Q: The target is a DUF4440 domain-containing protein from Pseudomonadaceae, possibly just one domain of it.

Its sequence is: MDTQKLVNEVLAAEEARRRALIDDNAAKVAEVFAQDLVYVHTSGLIHDRDQYLAYARDVVRYLNVEREGLAVRVYGDTAVMTGYQVNTLQKRGEDAVVRGEGFVTQVWVKGAKGWQISSFHGSRLQG

The starting design, a helical minibinder of 83 residues, is: SMALYFEEMGAYLDEKGTEEAKELLREFEADYEEVVRTSGLSSNELYDEMNRRLLRRLRRSGLSPSETSELILYHDIYGQPPQ

The predicted pose of the binder on its target:
């Protein structure tokens, strides 16, 4: 198995996540996250999959998701991705916008549907 | 600012909130007043301290995931120190 091929697959999956959120495509967002998702926001808010999908669909609009310094380590059908993230979020139905910076660890699992995130954990960067 | 947070979150909960969420907000405001009175925290330290306290109250509460998300989101949006 070519480890670099797997790394590239995970990087492509992360680009698909970014695009799905920015495009506000709920169906494509849902494809990214595993059934056993635990999503920890940089604020400390914790969601399971259904809670996160509802949050992204009904509460916030992702205007941008920026990534920098992504690194991927592959362990069979599991991959660990680390890197910086800047989210630009708008409260749906309001003009208010918040920009948040964090360092994120994501655990990806490869299954029949491709790579999906089963753990997303953001830590807030102090400014 | 925290003042803007309480104004905006209060207005949201007056329109759409449960009585439990409104009570939590009142208790959280009392927390804020006590922290300001008793600490010399910088604006950034105050924001972090209030975020920690909000999370603690929400974990202890029976509020829905939806109300929990809103209370935290409004703090992220409106509770930040002035620029």
């Amino acid at each position: 198995m070519d480890t670099q091929k797997l790394v590239n697959e995970v990087l492509a999956a992360e680009e698909a996540r970014r695009r799905a959120l920015i495009d506000d495509n709920a169906a494509k967002v849902a494809e990214v996250f595993a059934q056993d998702l635990v999503y920890v926001h940089t604020s400390g808010l914790i969601h399971d999959r259904d809670q996160y999908l509802a949050y992204a669909r009904d509460v916030v609009r992702y205007l941008n998701v920026e990534r920098e310094g992504l690194a991927v380590r592959v362990y069979g059908d599991t991959a660990v991705m680390t890197g910086y993230q800047v989210n630009t979020l708008q409260k749906r139905g309001e003009d208010a916008v918040v920009r948040g910076e964090g360092f994120v660890t994501q655990v990806w699992v490869k299954g029949a549907k491709g790579w999906q995130i089963s753990s997303f954990h953001g830590s807030r960067l102090q400014g | 600012s925290m003042a803007l947070y309480f104004e905006e979150m209060g207005a949201y909960l007056d329109e759409k909130g449960t009585e439990e969420a409104k009570e939590l907000l009142r208790e959280f405001e009392a927390d804020y007043e006590e922290v300001v009175r008793t600490s010399g925290l910088s604006s950034n330290e105050l924001y972090d301290e209030m975020n920690r306290r909000l999370l603690r109250r929400l974990r202890r509460s029976g509020l829905s995931p939806s109300e929990t998300s809103e209370l935290i989101l409004y703090h992220d949006i409106y509770g930040q120190p002035p620029q």

Where is the site?

A: Binder helices 3 and 4 face a surface of strands, loops and a helix, including target Ser43, Leu45, Tyr55, Lys91 and Arg124. All structures and binding effects here are computed, with no experimental test behind them.

Q: On binder helix 3, Tyr47 grazes target Arg124 and Asp48 forms a salt bridge with it. Does p.Tyr47Asp + p.Asp48Asn improve binding?

A: No, predicted binding declines sharply, and the start remains the parent, the best design so far. No reliable pose emerges. Losing the ring or the bridge may matter, but the two cannot be separated.

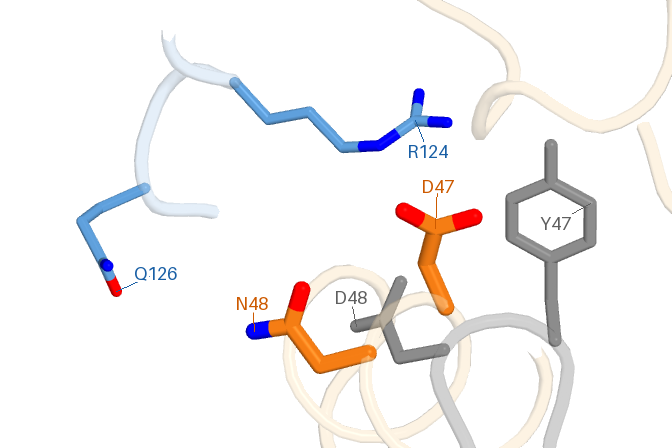
The p.Tyr47Asp + p.Asp48Asn substitutions near target Arg124 and Gln126, with old side chains gray, new ones orange and target residues blue. Only one of the repeated predictions is pictured each time, with dashes for its possible hydrogen bonds; some don't hold up in repeat predictions, and the text doesn't count them.

Q: Consider p.Ile77Tyr on helix 4, where isoleucine rests against target Lys91, Ala96 and Val98. Does it raise, lower or preserve binding?

A: It lowers predicted binding greatly, leaving no dependable pose. Tyrosine is probably too bulky for this patch.

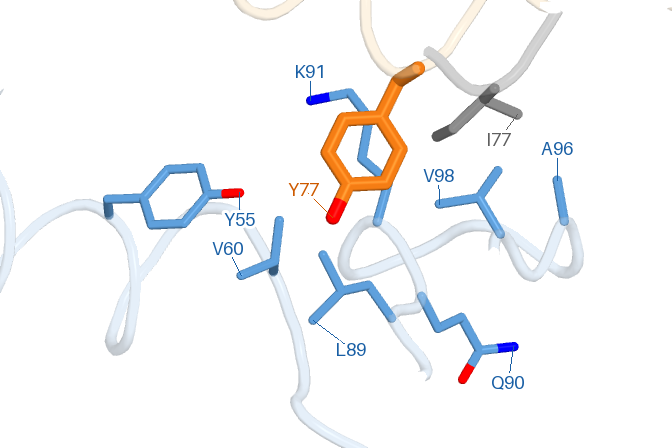
The p.Ile77Tyr substitution with target Lys91, Ala96 and Val98.

Q: Pro65 on helix 4 leans on target Gln51. Is p.Pro65Ser an upgrade or a downgrade?

A: A large predicted upgrade, and the new parent. Serine keeps that contact, while binder Tyr78 loses its hydrogen bond to target Glu94 and its packing against Ala96. The contacts do not explain the gain; perhaps serine lets the helix settle more freely.

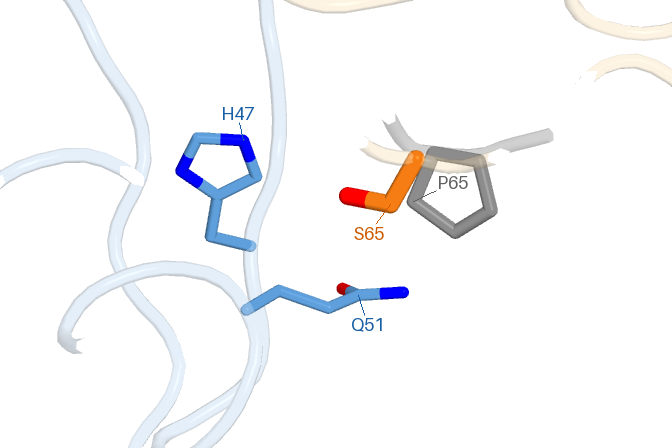
The p.Pro65Ser substitution with target His47 and Gln51.

Q: Binder Leu55 covers target Gly44, Glu70 pairs with target Lys91, and Asp76 skims target Ser43 and Val98. Does p.Leu55His + p.Glu70Gly + p.Asp76Tyr improve binding?

A: No, modelled binding falls steeply, with no credible pose. Lost hydrophobic contact, a lost salt bridge, a helix loosened by glycine or added bulk could each contribute.

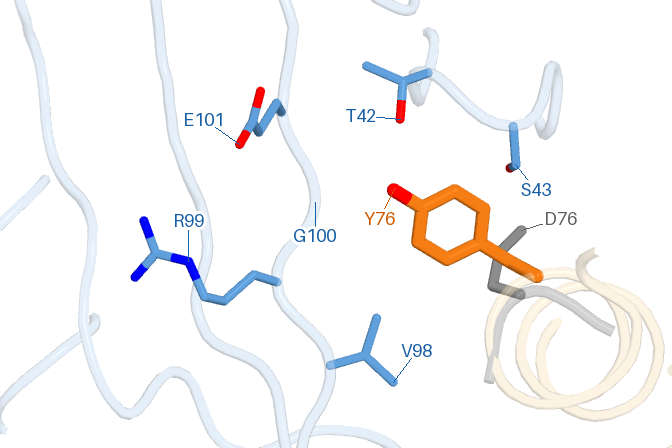
The p.Asp76Tyr substitution with target Ser43 and Val98.

Q: Binder Asn51 hydrogen-bonds to the target Ser43 backbone, Ile72 meets target Leu45, and Ile77 meets target Ala96 and Val98. What does p.Asn51His + p.Ile72Met + p.Ile77Leu do to binding?

A: It preserves predicted binding, so the parent stays. His51 keeps the bond, it and Met72 pack against target Ser43, and Leu77 adds target Val97. Retaining hydrophobic character at 72 and 77 probably helps, though the extra contacts bring no net gain.

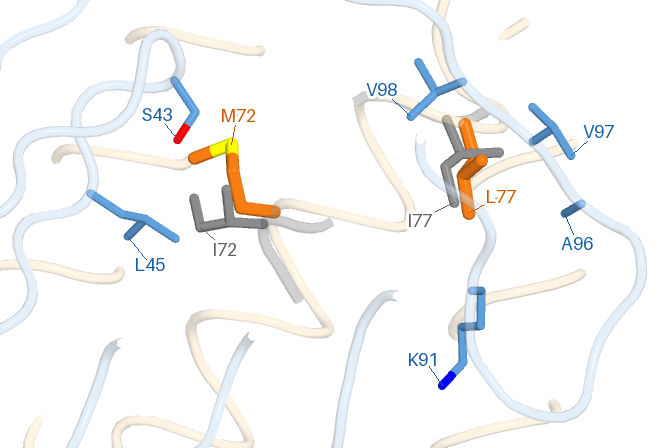
The p.Ile72Met + p.Ile77Leu substitutions with target Ser43, Leu45, Ala96, Val97 and Val98.

Q: Binder Tyr78 now only brushes target Glu94 and Ala96. Is p.Tyr78Asn an upgrade or a downgrade?

A: A severe predicted downgrade, without a trustworthy pose. Such light contacts do not explain it, though asparagine may weaken the helix.

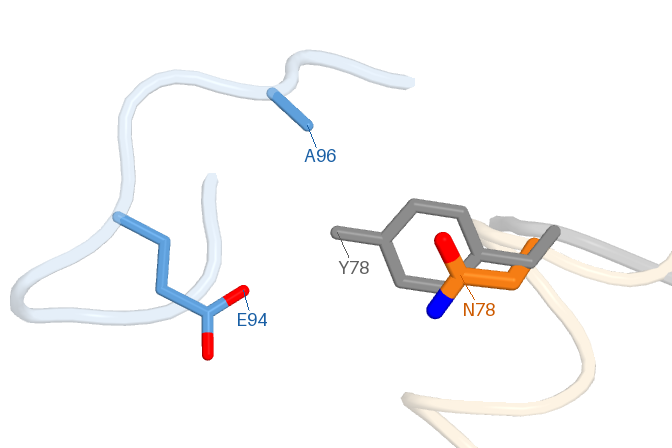
The p.Tyr78Asn substitution with target Glu94 and Ala96.

Q: Ser69 on helix 4 hydrogen-bonds to target His47 and lies against target Tyr55. Does p.Ser69Tyr improve binding?

A: No, computed binding drops heavily, and the binder's placement becomes uncertain. A space that suits serine probably cannot accommodate a ring comfortably.

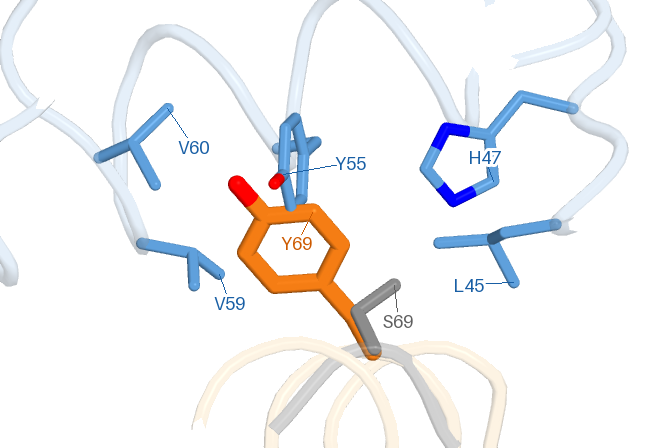
The p.Ser69Tyr variant laid onto the parent's pose, with target His47, Tyr55 and Val59.

Q: Consider p.Leu73Arg, where the binder's leucine nestles against target Val60 and Lys91. Does binding rise, fall or hold?

A: It is predicted to fall a long way, with no settled pose. Arginine likely spoils hydrophobic packing and brings positive charge beside the lysine.

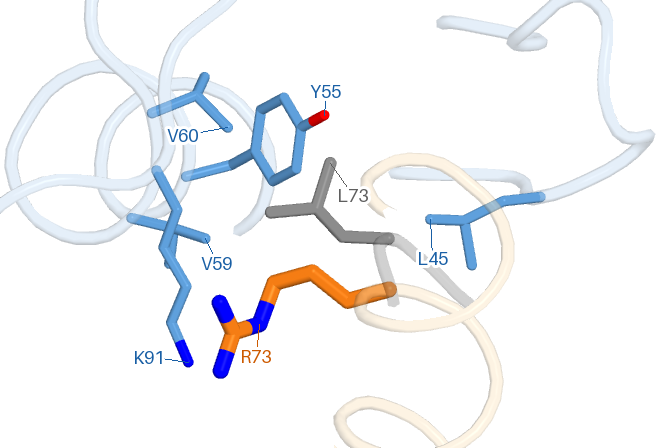
The p.Leu73Arg substitution with target Val60 and Lys91.

Q: Is p.Leu55Val, on helix 3 where leucine covers target Gly44, an upgrade or a downgrade?

A: Neither; a predicted sideways move that is not carried forward. The shorter valine scarcely reaches target Ser43 and Gly44, suggesting that looser packing is tolerable here.

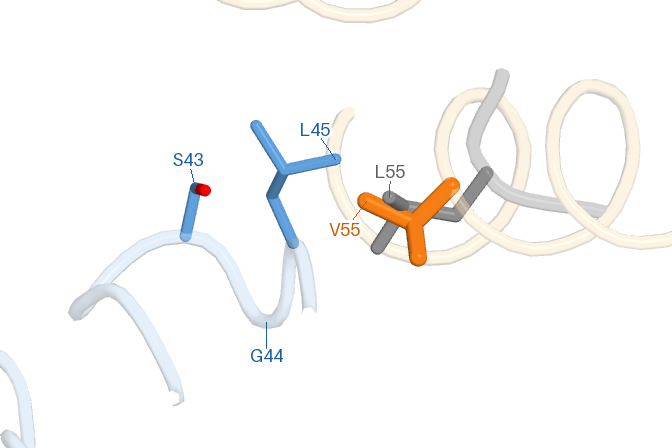
The p.Leu55Val substitution with target Ser43, Gly44 and Leu45.

Q: With binder Leu55 still on target Gly44 and Ile72 on target Leu45, does p.Leu55Ile + p.Ile72Val improve binding?

A: Yes, predicted binding improves, and this becomes the parent. Ile55 spans target Ser43, Gly44 and Leu45, Val72 keeps its contact, and binder Asn51 gains packing against target Ser43. The two branched side chains may fit more snugly together, but neither earns the credit alone.

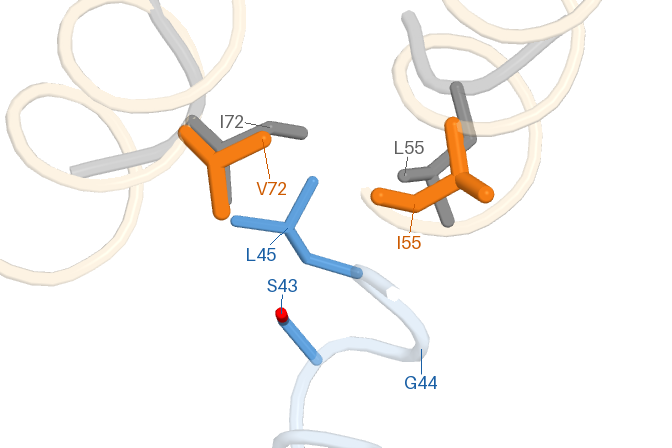
The p.Leu55Ile + p.Ile72Val substitutions with target Ser43, Gly44 and Leu45.

Q: Binder Ser69 now touches target Val59 as well as His47 and Tyr55, while Asp76 grazes target Ser43, Val98 and Arg124. Does p.Ser69Tyr + p.Asp76Glu raise, lower or preserve binding?

A: It lowers modelled binding greatly. Tyr69 packs against the same residues and bonds to the target Gln51 backbone, but the His47 hydrogen bond disappears, and Glu76 makes little contact. Tyrosine is the likelier cause, since it also does harm alone.

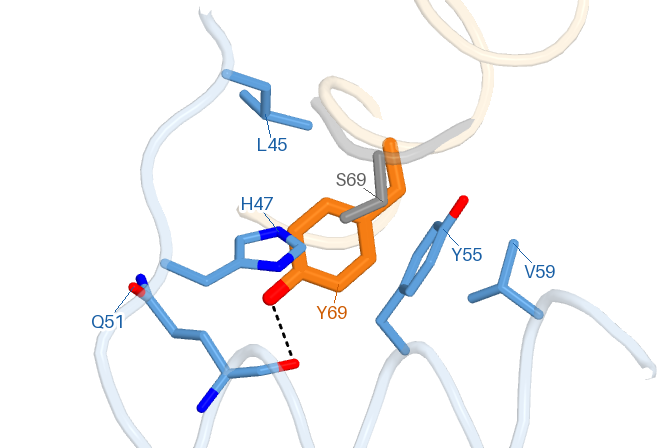
The p.Ser69Tyr substitution with target His47, Gln51, Tyr55 and Val59.

Q: Binder Asn51 sits against target Ser43 and bonds to its backbone. Is p.Asn51Tyr an upgrade or a downgrade?

A: A major predicted downgrade. Tyrosine keeps the packing but loses the hydrogen bond, a plausible cost even though binder Asp48 gains a salt bridge to target Arg124.

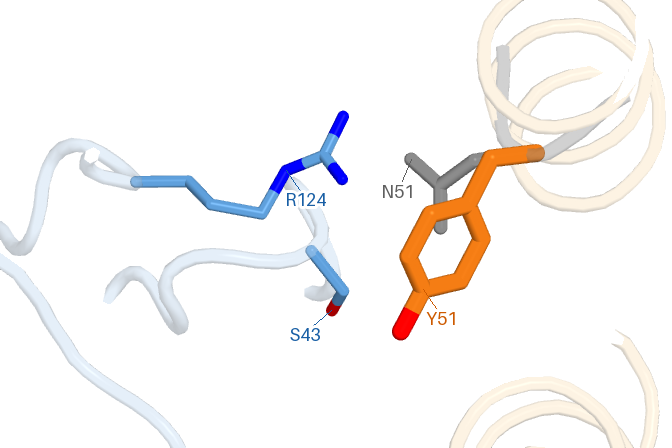
The p.Asn51Tyr substitution with target Ser43 and Arg124.

Q: Binder Ala3 and Ser66 make no lasting target contact, and Tyr47 skims target Arg124. Does p.Ala3Pro + p.Tyr47Phe + p.Ser66Ile improve binding?

A: Yes, computed binding improves, making this the parent. Phe47 packs against Arg124, Ile66 brushes target Ala54, Asp58 and Val59, and Pro3 stays off the interface. Binder Asn51 gains a hydrogen bond to Arg124, and Glu70 gains packing against target Lys91. Removing the hydroxyl may seat the ring better, though no substitution is isolated.

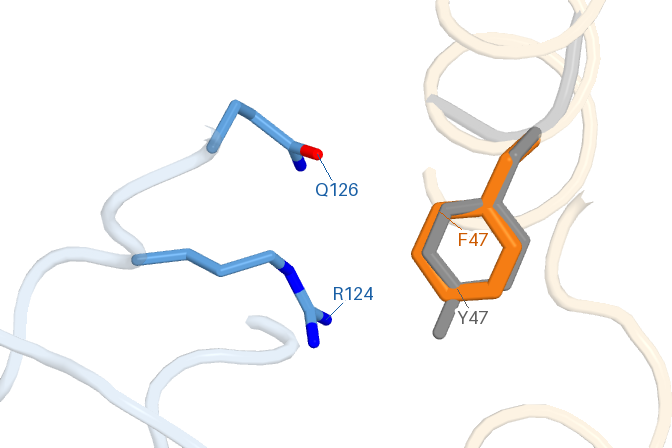
The p.Tyr47Phe substitution with target Arg124 and Gln126.

Q: Consider p.Glu70Asp, where the binder's glutamate both packs and pairs with target Lys91. What happens to binding?

A: It is predicted to hold, and the parent stays. Aspartate loses the packing but keeps the salt bridge, while binder Tyr12 settles against that lysine. Charge seems to matter more than length.

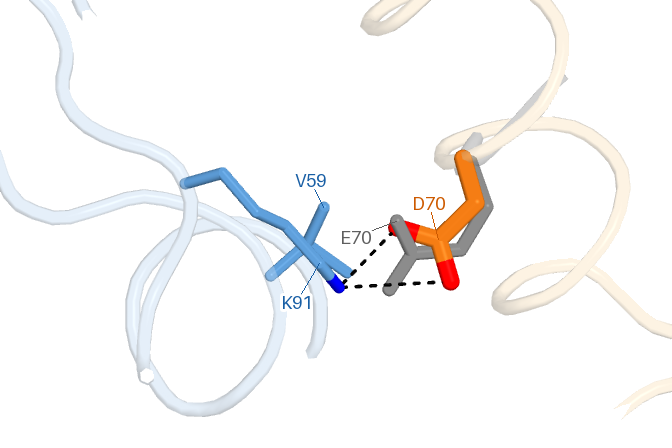
The p.Glu70Asp substitution with target Val59 and Lys91.

Q: Binder Asn51 now bonds to both target Ser43 and Arg124. Does p.Asn51His alone improve binding?

A: No, predicted binding declines sharply. Histidine keeps the Ser43 contacts but not the Arg124 bond; binder Phe47 loses its packing, as does Ile55 against target Ser43 and Leu45. Since histidine is tolerated in the earlier combination, its fit probably depends on its neighbours.

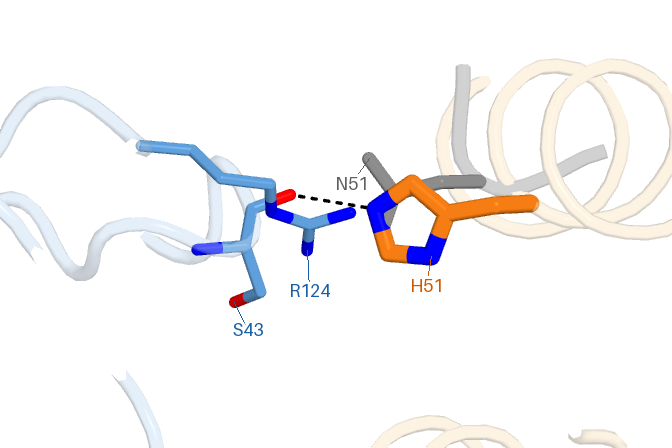
The p.Asn51His substitution with target Ser43 and Arg124.

Q: Binder Ser65 touches target Gln51, Glu70 pairs with target Lys91, and Leu73 meets target Val60 and Lys91. Is p.Ser65Tyr + p.Glu70Tyr + p.Leu73Glu an upgrade or a downgrade?

A: A steep predicted downgrade, with no convincing pose. Added bulk, the lost salt bridge and a charge in a hydrophobic spot are all possible causes.

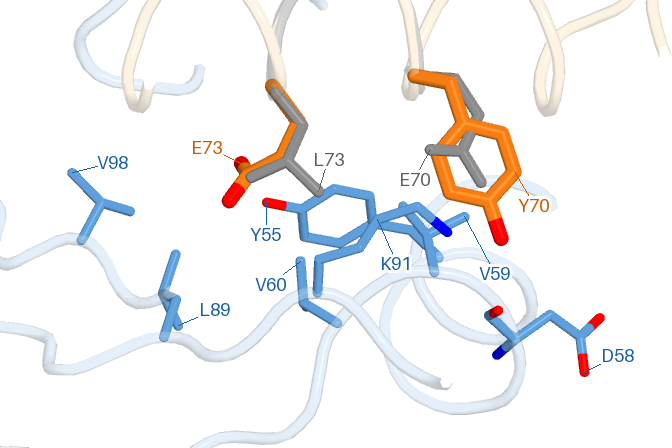
The p.Glu70Tyr + p.Leu73Glu substitutions laid onto the parent's pose, with target Val60 and Lys91.

Q: Binder Tyr12 grazes target Lys91 and Glu94, Asn44 has no stable contact, and Asp76 now pairs with target Arg124. Does p.Tyr12Arg + p.Asn44Ser + p.Asp76Glu raise, lower or preserve binding?

A: It preserves modelled binding, leaving the parent unchanged. Glu76 keeps the salt bridge, Ser44 stays clear, and Arg12 sits near the like-charged Lys91. Either acid appears workable at 76.

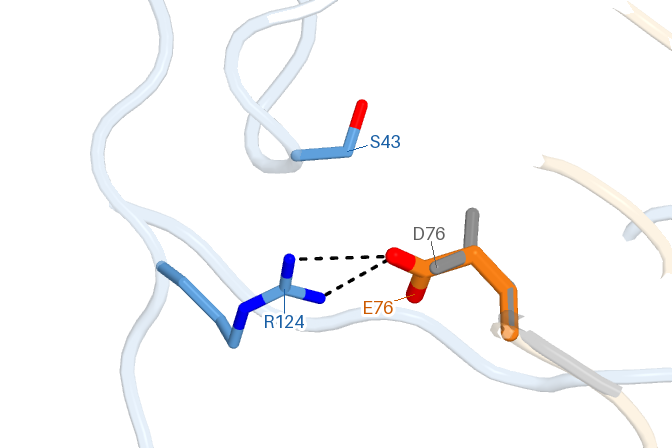
The p.Asp76Glu substitution with target Ser43 and Arg124.

Q: Binder Asn51 bonds to target Ser43 and Arg124, Ser69 bonds to target His47, and Ile77 covers target Ala96 and Val98. Is p.Asn51Thr + p.Ser69Trp + p.Ile77Met an upgrade or a downgrade?

A: A large predicted downgrade, with no reliable placement. Crowding by tryptophan would match the tyrosine variants at 69, but the other substitutions may contribute.

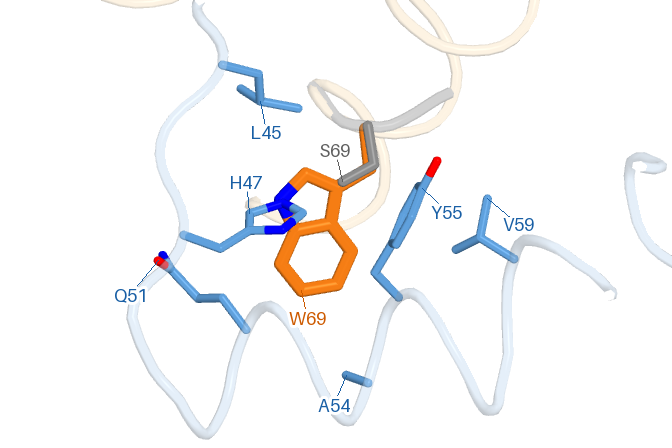
The p.Ser69Trp substitution with target His47, Tyr55 and Val59.

Q: The binder's own Tyr5, Glu29 and Ser43, on helices 1, 2 and 3, have no consistent target contact. Does p.Tyr5Phe + p.Glu29Arg + p.Ser43Gly improve binding?

A: No, predicted binding is on a par, and the parent stays. The new residues also lie off the interface. Binder Asn51 loses its bond to target Arg124, suggesting that this bond is dispensable.

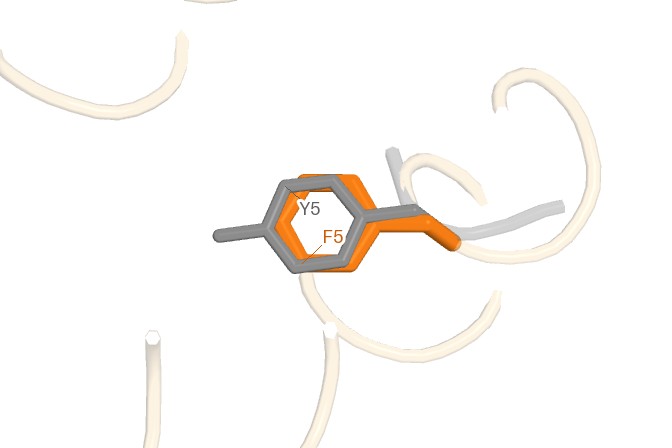
The p.Tyr5Phe substitution, with no target residue near enough to draw.

Q: Which design is best overall?

A: The one carrying p.Ala3Pro + p.Tyr47Phe + p.Leu55Ile + p.Pro65Ser + p.Ser66Ile + p.Ile72Val. It is predicted to bind far better than the start, with a confidently modelled interface.

Its sequence is: SMPLYFEEMGAYLDEKGTEEAKELLREFEADYEEVVRTSGLSSNELFDEMNRRLIRRLRRSGLSSIETSELVLYHDIYGQPPQ

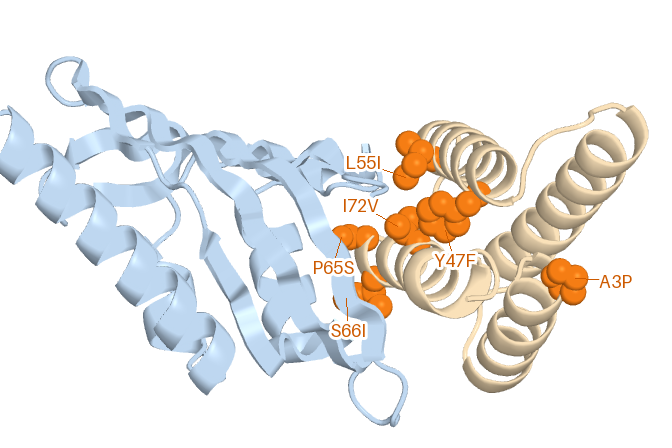
The final complex, with the target pale blue, the binder pale orange and side chains that differ from the start as orange spheres.

Q: What does this target want from a binder?

A: On helix 4, the predictions favor serine over proline at 65, and a small hydrogen-bonding serine at 69 facing target His47. They favor aliphatic side chains at 72, 73 and 77, against target Leu45, Val60, Ala96 and Val98, and acids at 70 and 76 for target Lys91 and Arg124. Binder Tyr78 seems worth keeping, and Tyr74, never varied, bonds to target Glu94.

On helix 3, they favor Asn51 against the target Ser43 backbone and, within their combinations, Phe47 on target Arg124 and Ile55 over target Ser43 and Leu45. Binder Asp48 ends up bonded to target Gln126. They disfavor rings at 69 and 77, tyrosine at 51 (and histidine, in this design), and charge at 73.